User: The target is the flagellar secretion chaperone FliS from an unclassified member of the Acidobacteriota, possibly one domain of it. Its sequence is: MMYKRSNTYQEIAVQTSSPTKLVVMLYEGTILFLQQSISAIESNDLDRKRQAVDRAVAVIQHLQSTLDMNRGGEVAAELDKLYSYIHSKILEGSTQLQIAPLEEAIKLLTVLLSGWEEAAKGKNNTRFQRLCSPGRLPNTGRFRLHV
The binder is a 94-residue miniprotein, which starts as: SDDVEGIAVWAFLLMGRLDAETDPARREAIKREIRESKAELRRAAKDPESRRLAAMMIALGHLALDDDPEGEIEQDPLLRDFPEIAERVRRALA
Every structure and outcome discussed here is computed by a structure prediction model, and none has been tested in an assay. The first trial makes two replacements in the binder, L13I on helix 1 and M56E on helix 3. What happens?

Expert: The pair is predicted to be strongly advantageous, so both replacements enter the baseline. Ile13 keeps the contacts of Leu13, against the target's Ala58, Val59 and His62. Met56 sits against the target's Thr16, and Glu56 gives that contact up. Elsewhere, the binder's Phe12 gains contact with the target's Tyr9 and Gly16 gains a backbone hydrogen bond to it, while Ala64 loses its contact there. A charged side chain may suit the edge of the interface better than an oily one, but the two replacements are not separated, so neither can take the credit.

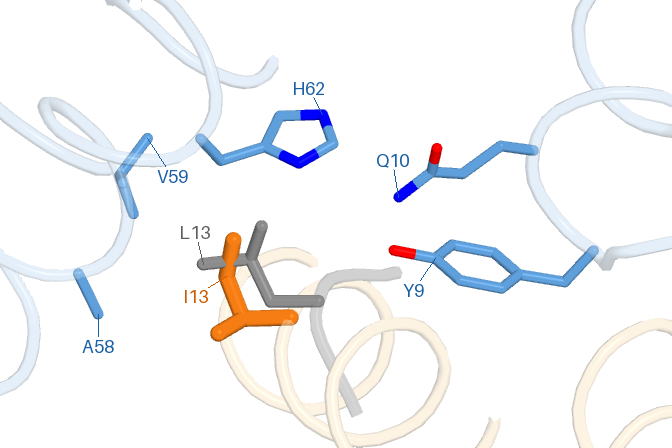
Close-up of L13I near the target's Ala58, Val59 and His62, with the old side chain gray, the new one orange and the target's residues blue. Dashes in these pictures mark polar contacts in a single prediction; the text follows the consensus of the predictions, so the two can differ.

User: Further along helix 1, Asp19 rests against the target's Thr8. What does D19A do?

Expert: This replacement is predicted to be damaging, and the baseline keeps Asp19. Alanine loses the packing on Thr8 and makes only slight contact with the target's Ser6, Asn7 and Tyr9. A likely reason is that alanine is too short and too nonpolar to replace a charged side chain beside these mostly polar residues.

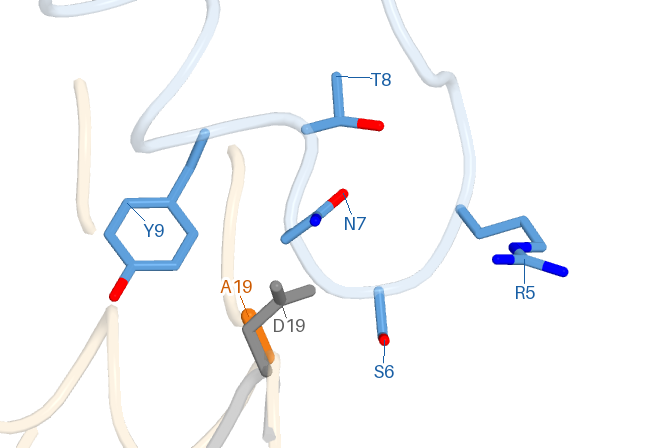
Close-up of D19A beside the target's Asn7, Thr8 and Tyr9.

User: Phe12 is in the middle of helix 1. How does the smaller, still hydrophobic side chain of F12V fare?

Expert: F12V is predicted to be severely damaging, so Phe12 stays. In the baseline, Phe12 packs among the target's Tyr9, Leu22, Leu26 and His62, and its backbone hydrogen-bonds to Tyr9. Val12 touches only the target's Ile12, and the whole binder shifts. Asp19 gains a hydrogen bond to the backbone of Thr8, but Gly16 loses its own to Tyr9. Valine is probably too small to fill the space that the aromatic ring occupies.

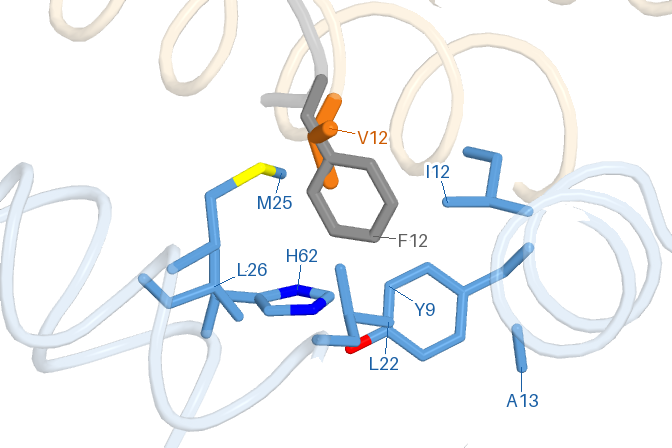
Close-up of F12V among the target's Tyr9, Leu22, Leu26 and His62.

User: The next trial joins V9M on helix 1 with L93M near the end of helix 6. Do longer, flexible side chains help?

Expert: Together they are predicted to be severely damaging, and neither is kept. Val9 packs against the target's Met25, Gly29 and Phe33, and Leu93 against its Tyr3. With both methionines in place, the model no longer settles on a reliable placement for the binder, so there are no new contacts to interpret. Methionine may be too long for the space beside Gly29, though the trial cannot say which replacement does the harm.

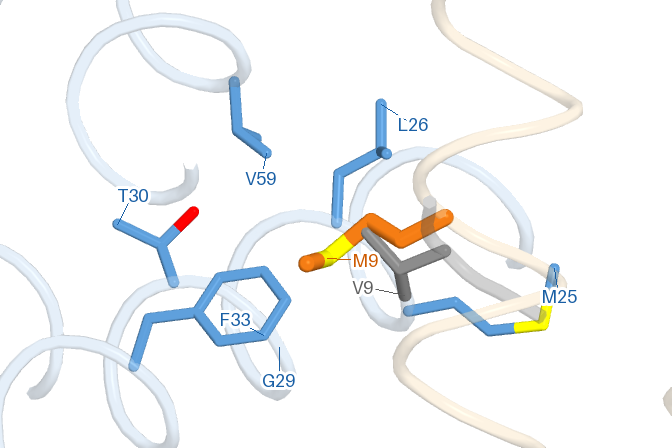
Close-up of V9M near the target's Met25, Gly29 and Phe33.

User: Met15, also on helix 1, packs on the target's Tyr9. What if it becomes histidine, M15H?

Expert: The prediction is damaging, though not drastic, and Met15 remains. His15 only grazes Tyr9. Two hydrogen bonds also disappear: the one from Gly16's backbone to Tyr9, and the one between Arg88's side chain and the backbone of the target's Thr16. Leu60 moves onto Tyr9, which does not make up for this. Histidine is more polar than methionine, which may make it a poorer partner for the face of a tyrosine.

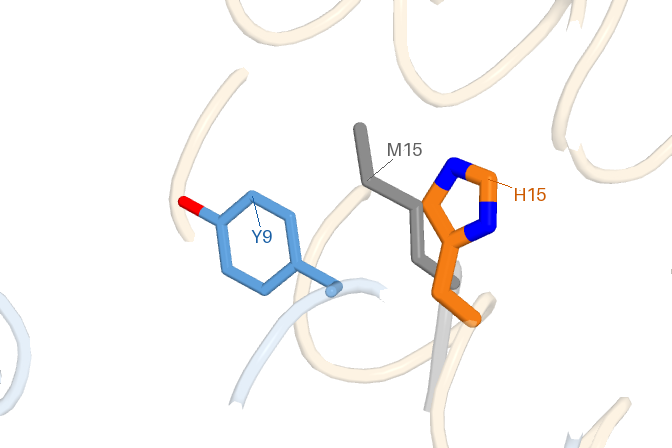
Close-up of M15H at the target's Tyr9.

User: Glu5 on helix 1 lies close to the target's Glu28, which looks like a clash of charges. What does E5R do when it is combined with I13L, which restores the starting leucine?

Expert: Despite the better-matched charge, the combination is predicted to be damaging, and the baseline keeps Glu5 and Ile13. Arg5 does form a salt bridge with Glu28, and Leu13 touches the same target residues as Ile13: Ala58, Val59 and His62. The visible losses are nearby, where Phe12 leaves His62 and Gly16 loses its hydrogen bond to Tyr9. These contacts do not settle which replacement is at fault, but a new salt bridge is evidently not enough to improve the prediction.

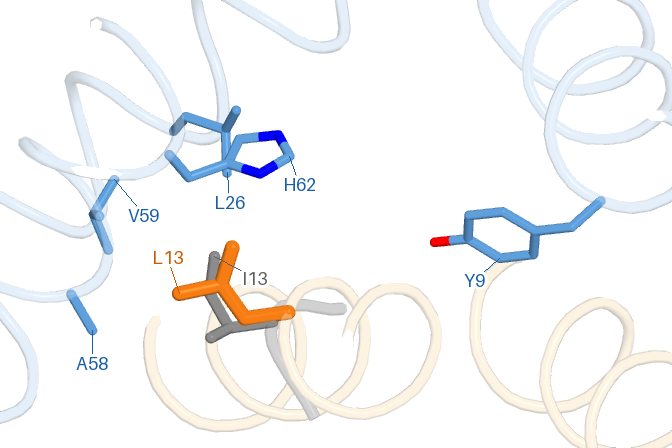
Close-up of I13L against the target's Ala58, Val59 and His62.

User: Position 13 comes up again, this time as I13T, together with P69K on helix 4. Can a more polar side chain work there?

Expert: Not in this pairing, which is predicted to be severely damaging; both replacements are dropped. Thr13 keeps the target's Ala58 but loses Val59 and His62. Pro69 has only a slight contact with the target's Tyr3, and Lys69 has none. The larger change in contacts is at position 13, where threonine's hydroxyl group probably suits a greasy surface less well than isoleucine does, but the trial does not isolate it.

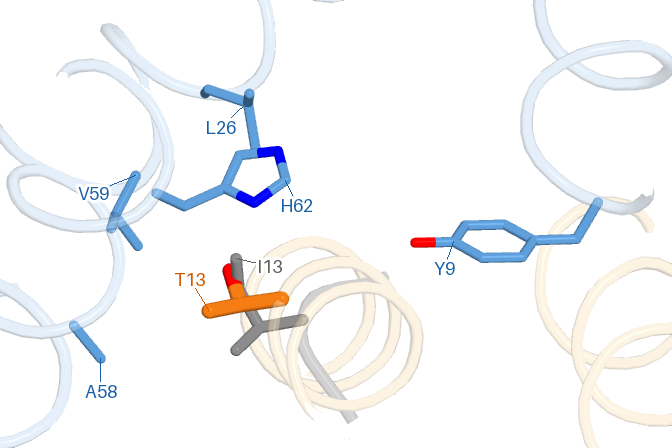
Close-up of I13T near the target's Ala58, Val59 and His62.

User: What about F12I, a bulkier choice than valine, made along with D19A?

Expert: Severe damage is predicted here too, and Phe12 and Asp19 both stay. The binder's placement becomes unreliable, so the new side chains have no dependable contacts. D19A alone is damaging to a lesser degree, which suggests that F12I adds harm of its own. Like valine, isoleucine lacks the flat aromatic ring that phenylalanine sets among Tyr9, Leu22, Leu26 and His62.

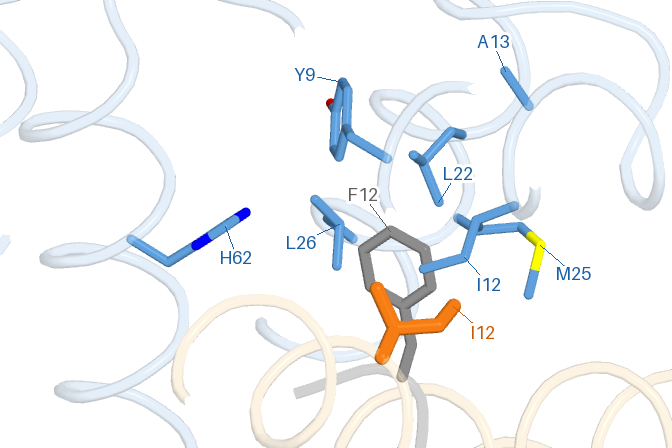
Close-up of F12I among the target's Tyr9, Leu22, Leu26 and His62.

User: Ala92, on helix 6, packs on the target's Ile12. Does a larger side chain, A92M, change much?

Expert: Very little: A92M is predicted to be tolerated, with no clear gain, so the baseline keeps alanine. Met92 still packs on Ile12. Asp19 picks up contact with the target's Asn7, while Arg88 loses its hydrogen bond to the backbone of Thr16. These small changes may offset one another.

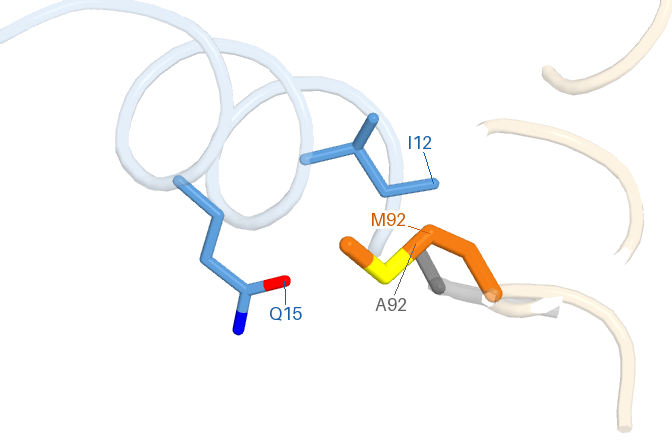
Close-up of A92M by the target's Ile12 and Gln15.

User: Could an aromatic side chain fill position 13 better? The trial is I13F with L53N on helix 3.

Expert: The result is predicted to be severely damaging, and neither replacement is carried forward. Phe13 actually touches more of the target, adding Leu26 to Ala58, Val59 and His62. But the binder shifts: Phe12 loses Leu26 and His62, and Gly16 loses its hydrogen bond to Tyr9. Leu53's slight contact with the target's Met25 also goes. The bulk of phenylalanine may push its neighbors out of place, although L53N could contribute.

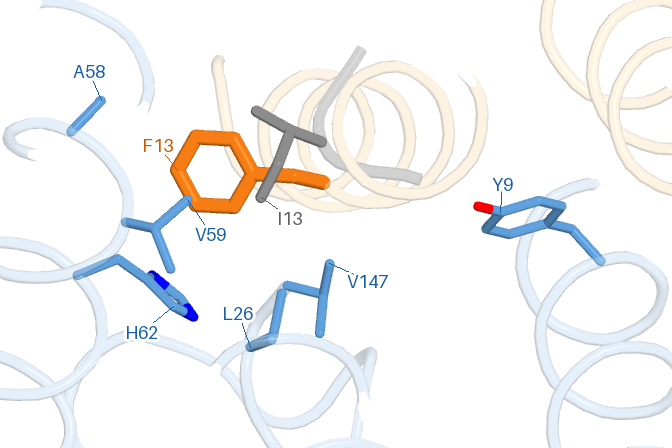
Close-up of I13F near the target's Leu26, Ala58, Val59 and His62.

User: Gly6, near the start of helix 1, has no side chain and only brushes the target's Leu32 and Phe33. What does G6M do?

Expert: G6M is predicted to be advantageous, and Met6 joins the baseline. It packs on Leu32, Phe33 and Gln36 of the target, and the binder's Glu5 now also rests against Leu32. The likely reason is simple: a long hydrophobic side chain covers a greasy patch that glycine leaves open.

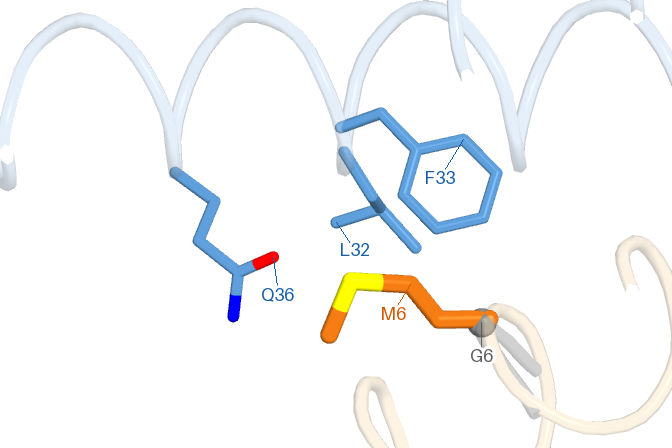
Close-up of G6M over the target's Leu32, Phe33 and Gln36.

User: Trp10 on helix 1 packs on the target's Arg55 and Ala58. Would W10E do better by placing a negative charge near that arginine?

Expert: No, W10E is predicted to be severely damaging, and Trp10 stays. The model loses confidence in where the binder sits, so no pairing with Arg55 can be read from it. Glutamate probably cannot replace the broad aromatic surface of tryptophan, even with a favorable charge close by.

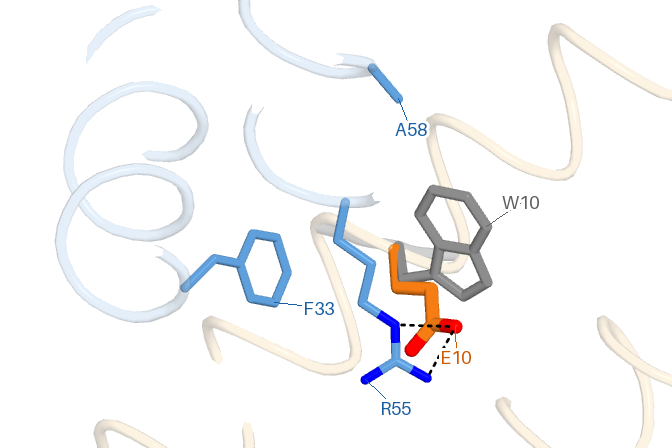
Close-up of W10E near the target's Arg55 and Ala58.

User: On helix 3, Leu63 packs on the target's Ile12. How does L63F compare?

Expert: It is predicted to be tolerated, about level with the baseline, which keeps leucine. Phe63 leaves Ile12 and makes only slight contact with the target's Tyr9. Since losing that packing costs so little, position 63 probably contributes modestly.

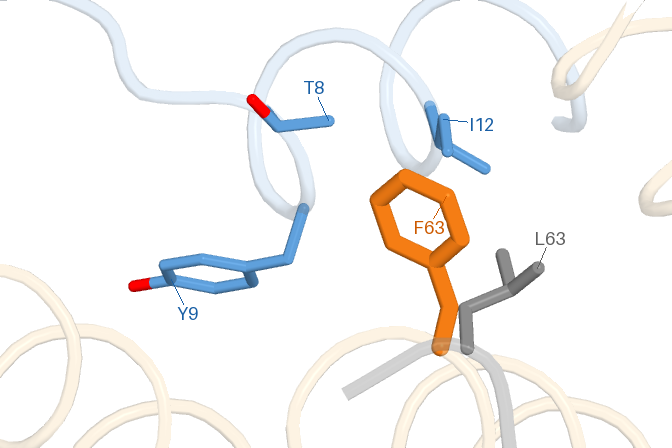
Close-up of L63F between the target's Tyr9 and Ile12.

User: Back at position 6, is an aromatic ring, M6F, a good match for the target's Phe33?

Expert: M6F is predicted to be severely damaging, and Met6 remains. A reliable placement is lost, and with it any clear view of how Phe6 would meet Leu32, Phe33 and Gln36. The rigid ring may fit less easily here than methionine's flexible chain.

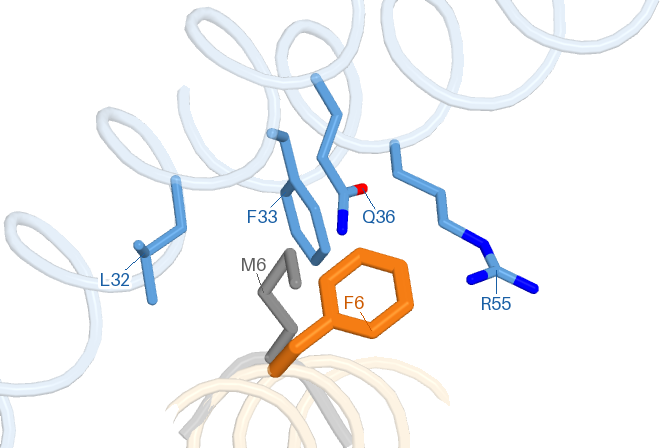
Close-up of M6F near the target's Leu32, Phe33 and Gln36.

User: And M6L, a shorter hydrophobic choice, tried with A92K on helix 6?

Expert: The two together are predicted to be severely damaging, so the baseline is unchanged. Leu6 keeps Leu32 and Phe33 but loses Gln36, perhaps because it is shorter than methionine. Lys92 packs on the target's Ile12, where Ala92 makes only light contact, and Asp19 moves from Tyr9 to Ser6. Contact losses this small do not explain so large a drop, and the two effects are not separated.

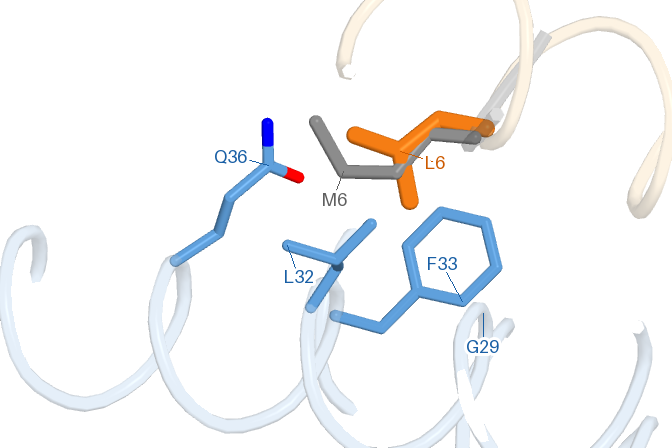
Close-up of M6L near the target's Leu32, Phe33 and Gln36.

User: Which design is the overall best, then?

Expert: It is the baseline carrying L13I, M56E and G6M, predicted to be far better than the starting design. Its sequence is: SDDVEMIAVWAFILMGRLDAETDPARREAIKREIRESKAELRRAAKDPESRRLAAEMIALGHLALDDDPEGEIEQDPLLRDFPEIAERVRRALA

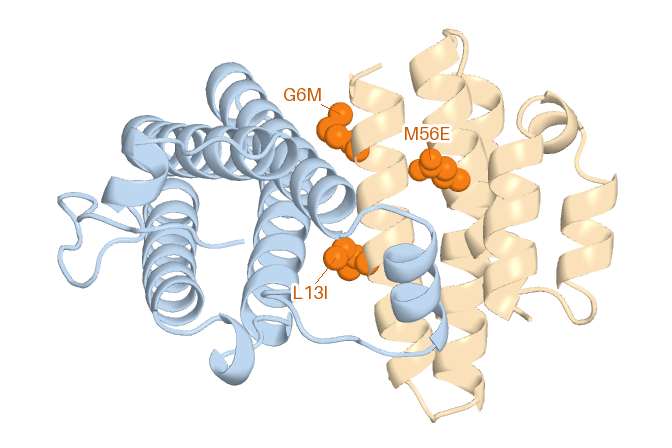
The whole final complex, with the target pale blue, the binder pale orange and the side chains that differ from the start shown as orange spheres.

User: What does this target want from a binder?

Expert: The predictions favor a mostly hydrophobic helix 1 with a particular size of side chain at each position. Phe12 and Trp10 look central: position 12 needs an aromatic ring among Leu22, Leu26 and His62, and position 10 needs tryptophan's broad surface against Arg55 and Ala58, not a negative charge. Position 6 favors methionine over Leu32, Phe33 and Gln36; glycine leaves that patch open, phenylalanine is severely damaging, and leucine fails alongside A92K. Position 13 seems to favor isoleucine against Val59 and His62, but every trial there includes a second replacement. The same doubt applies to keeping Val9 rather than methionine, and to Glu56.

Around the target's Tyr9, Met15 is favored over histidine, and Asp19 over alanine. Positions 63 and 92 are more forgiving, since L63F and A92M are both tolerated. The predictions advise against shrinking Phe12, replacing Trp10 with a charged residue, or assuming that added bulk or a new salt bridge will help: I13F gains a contact and E5R gains a charge pair, yet both belong to combinations predicted to be damaging.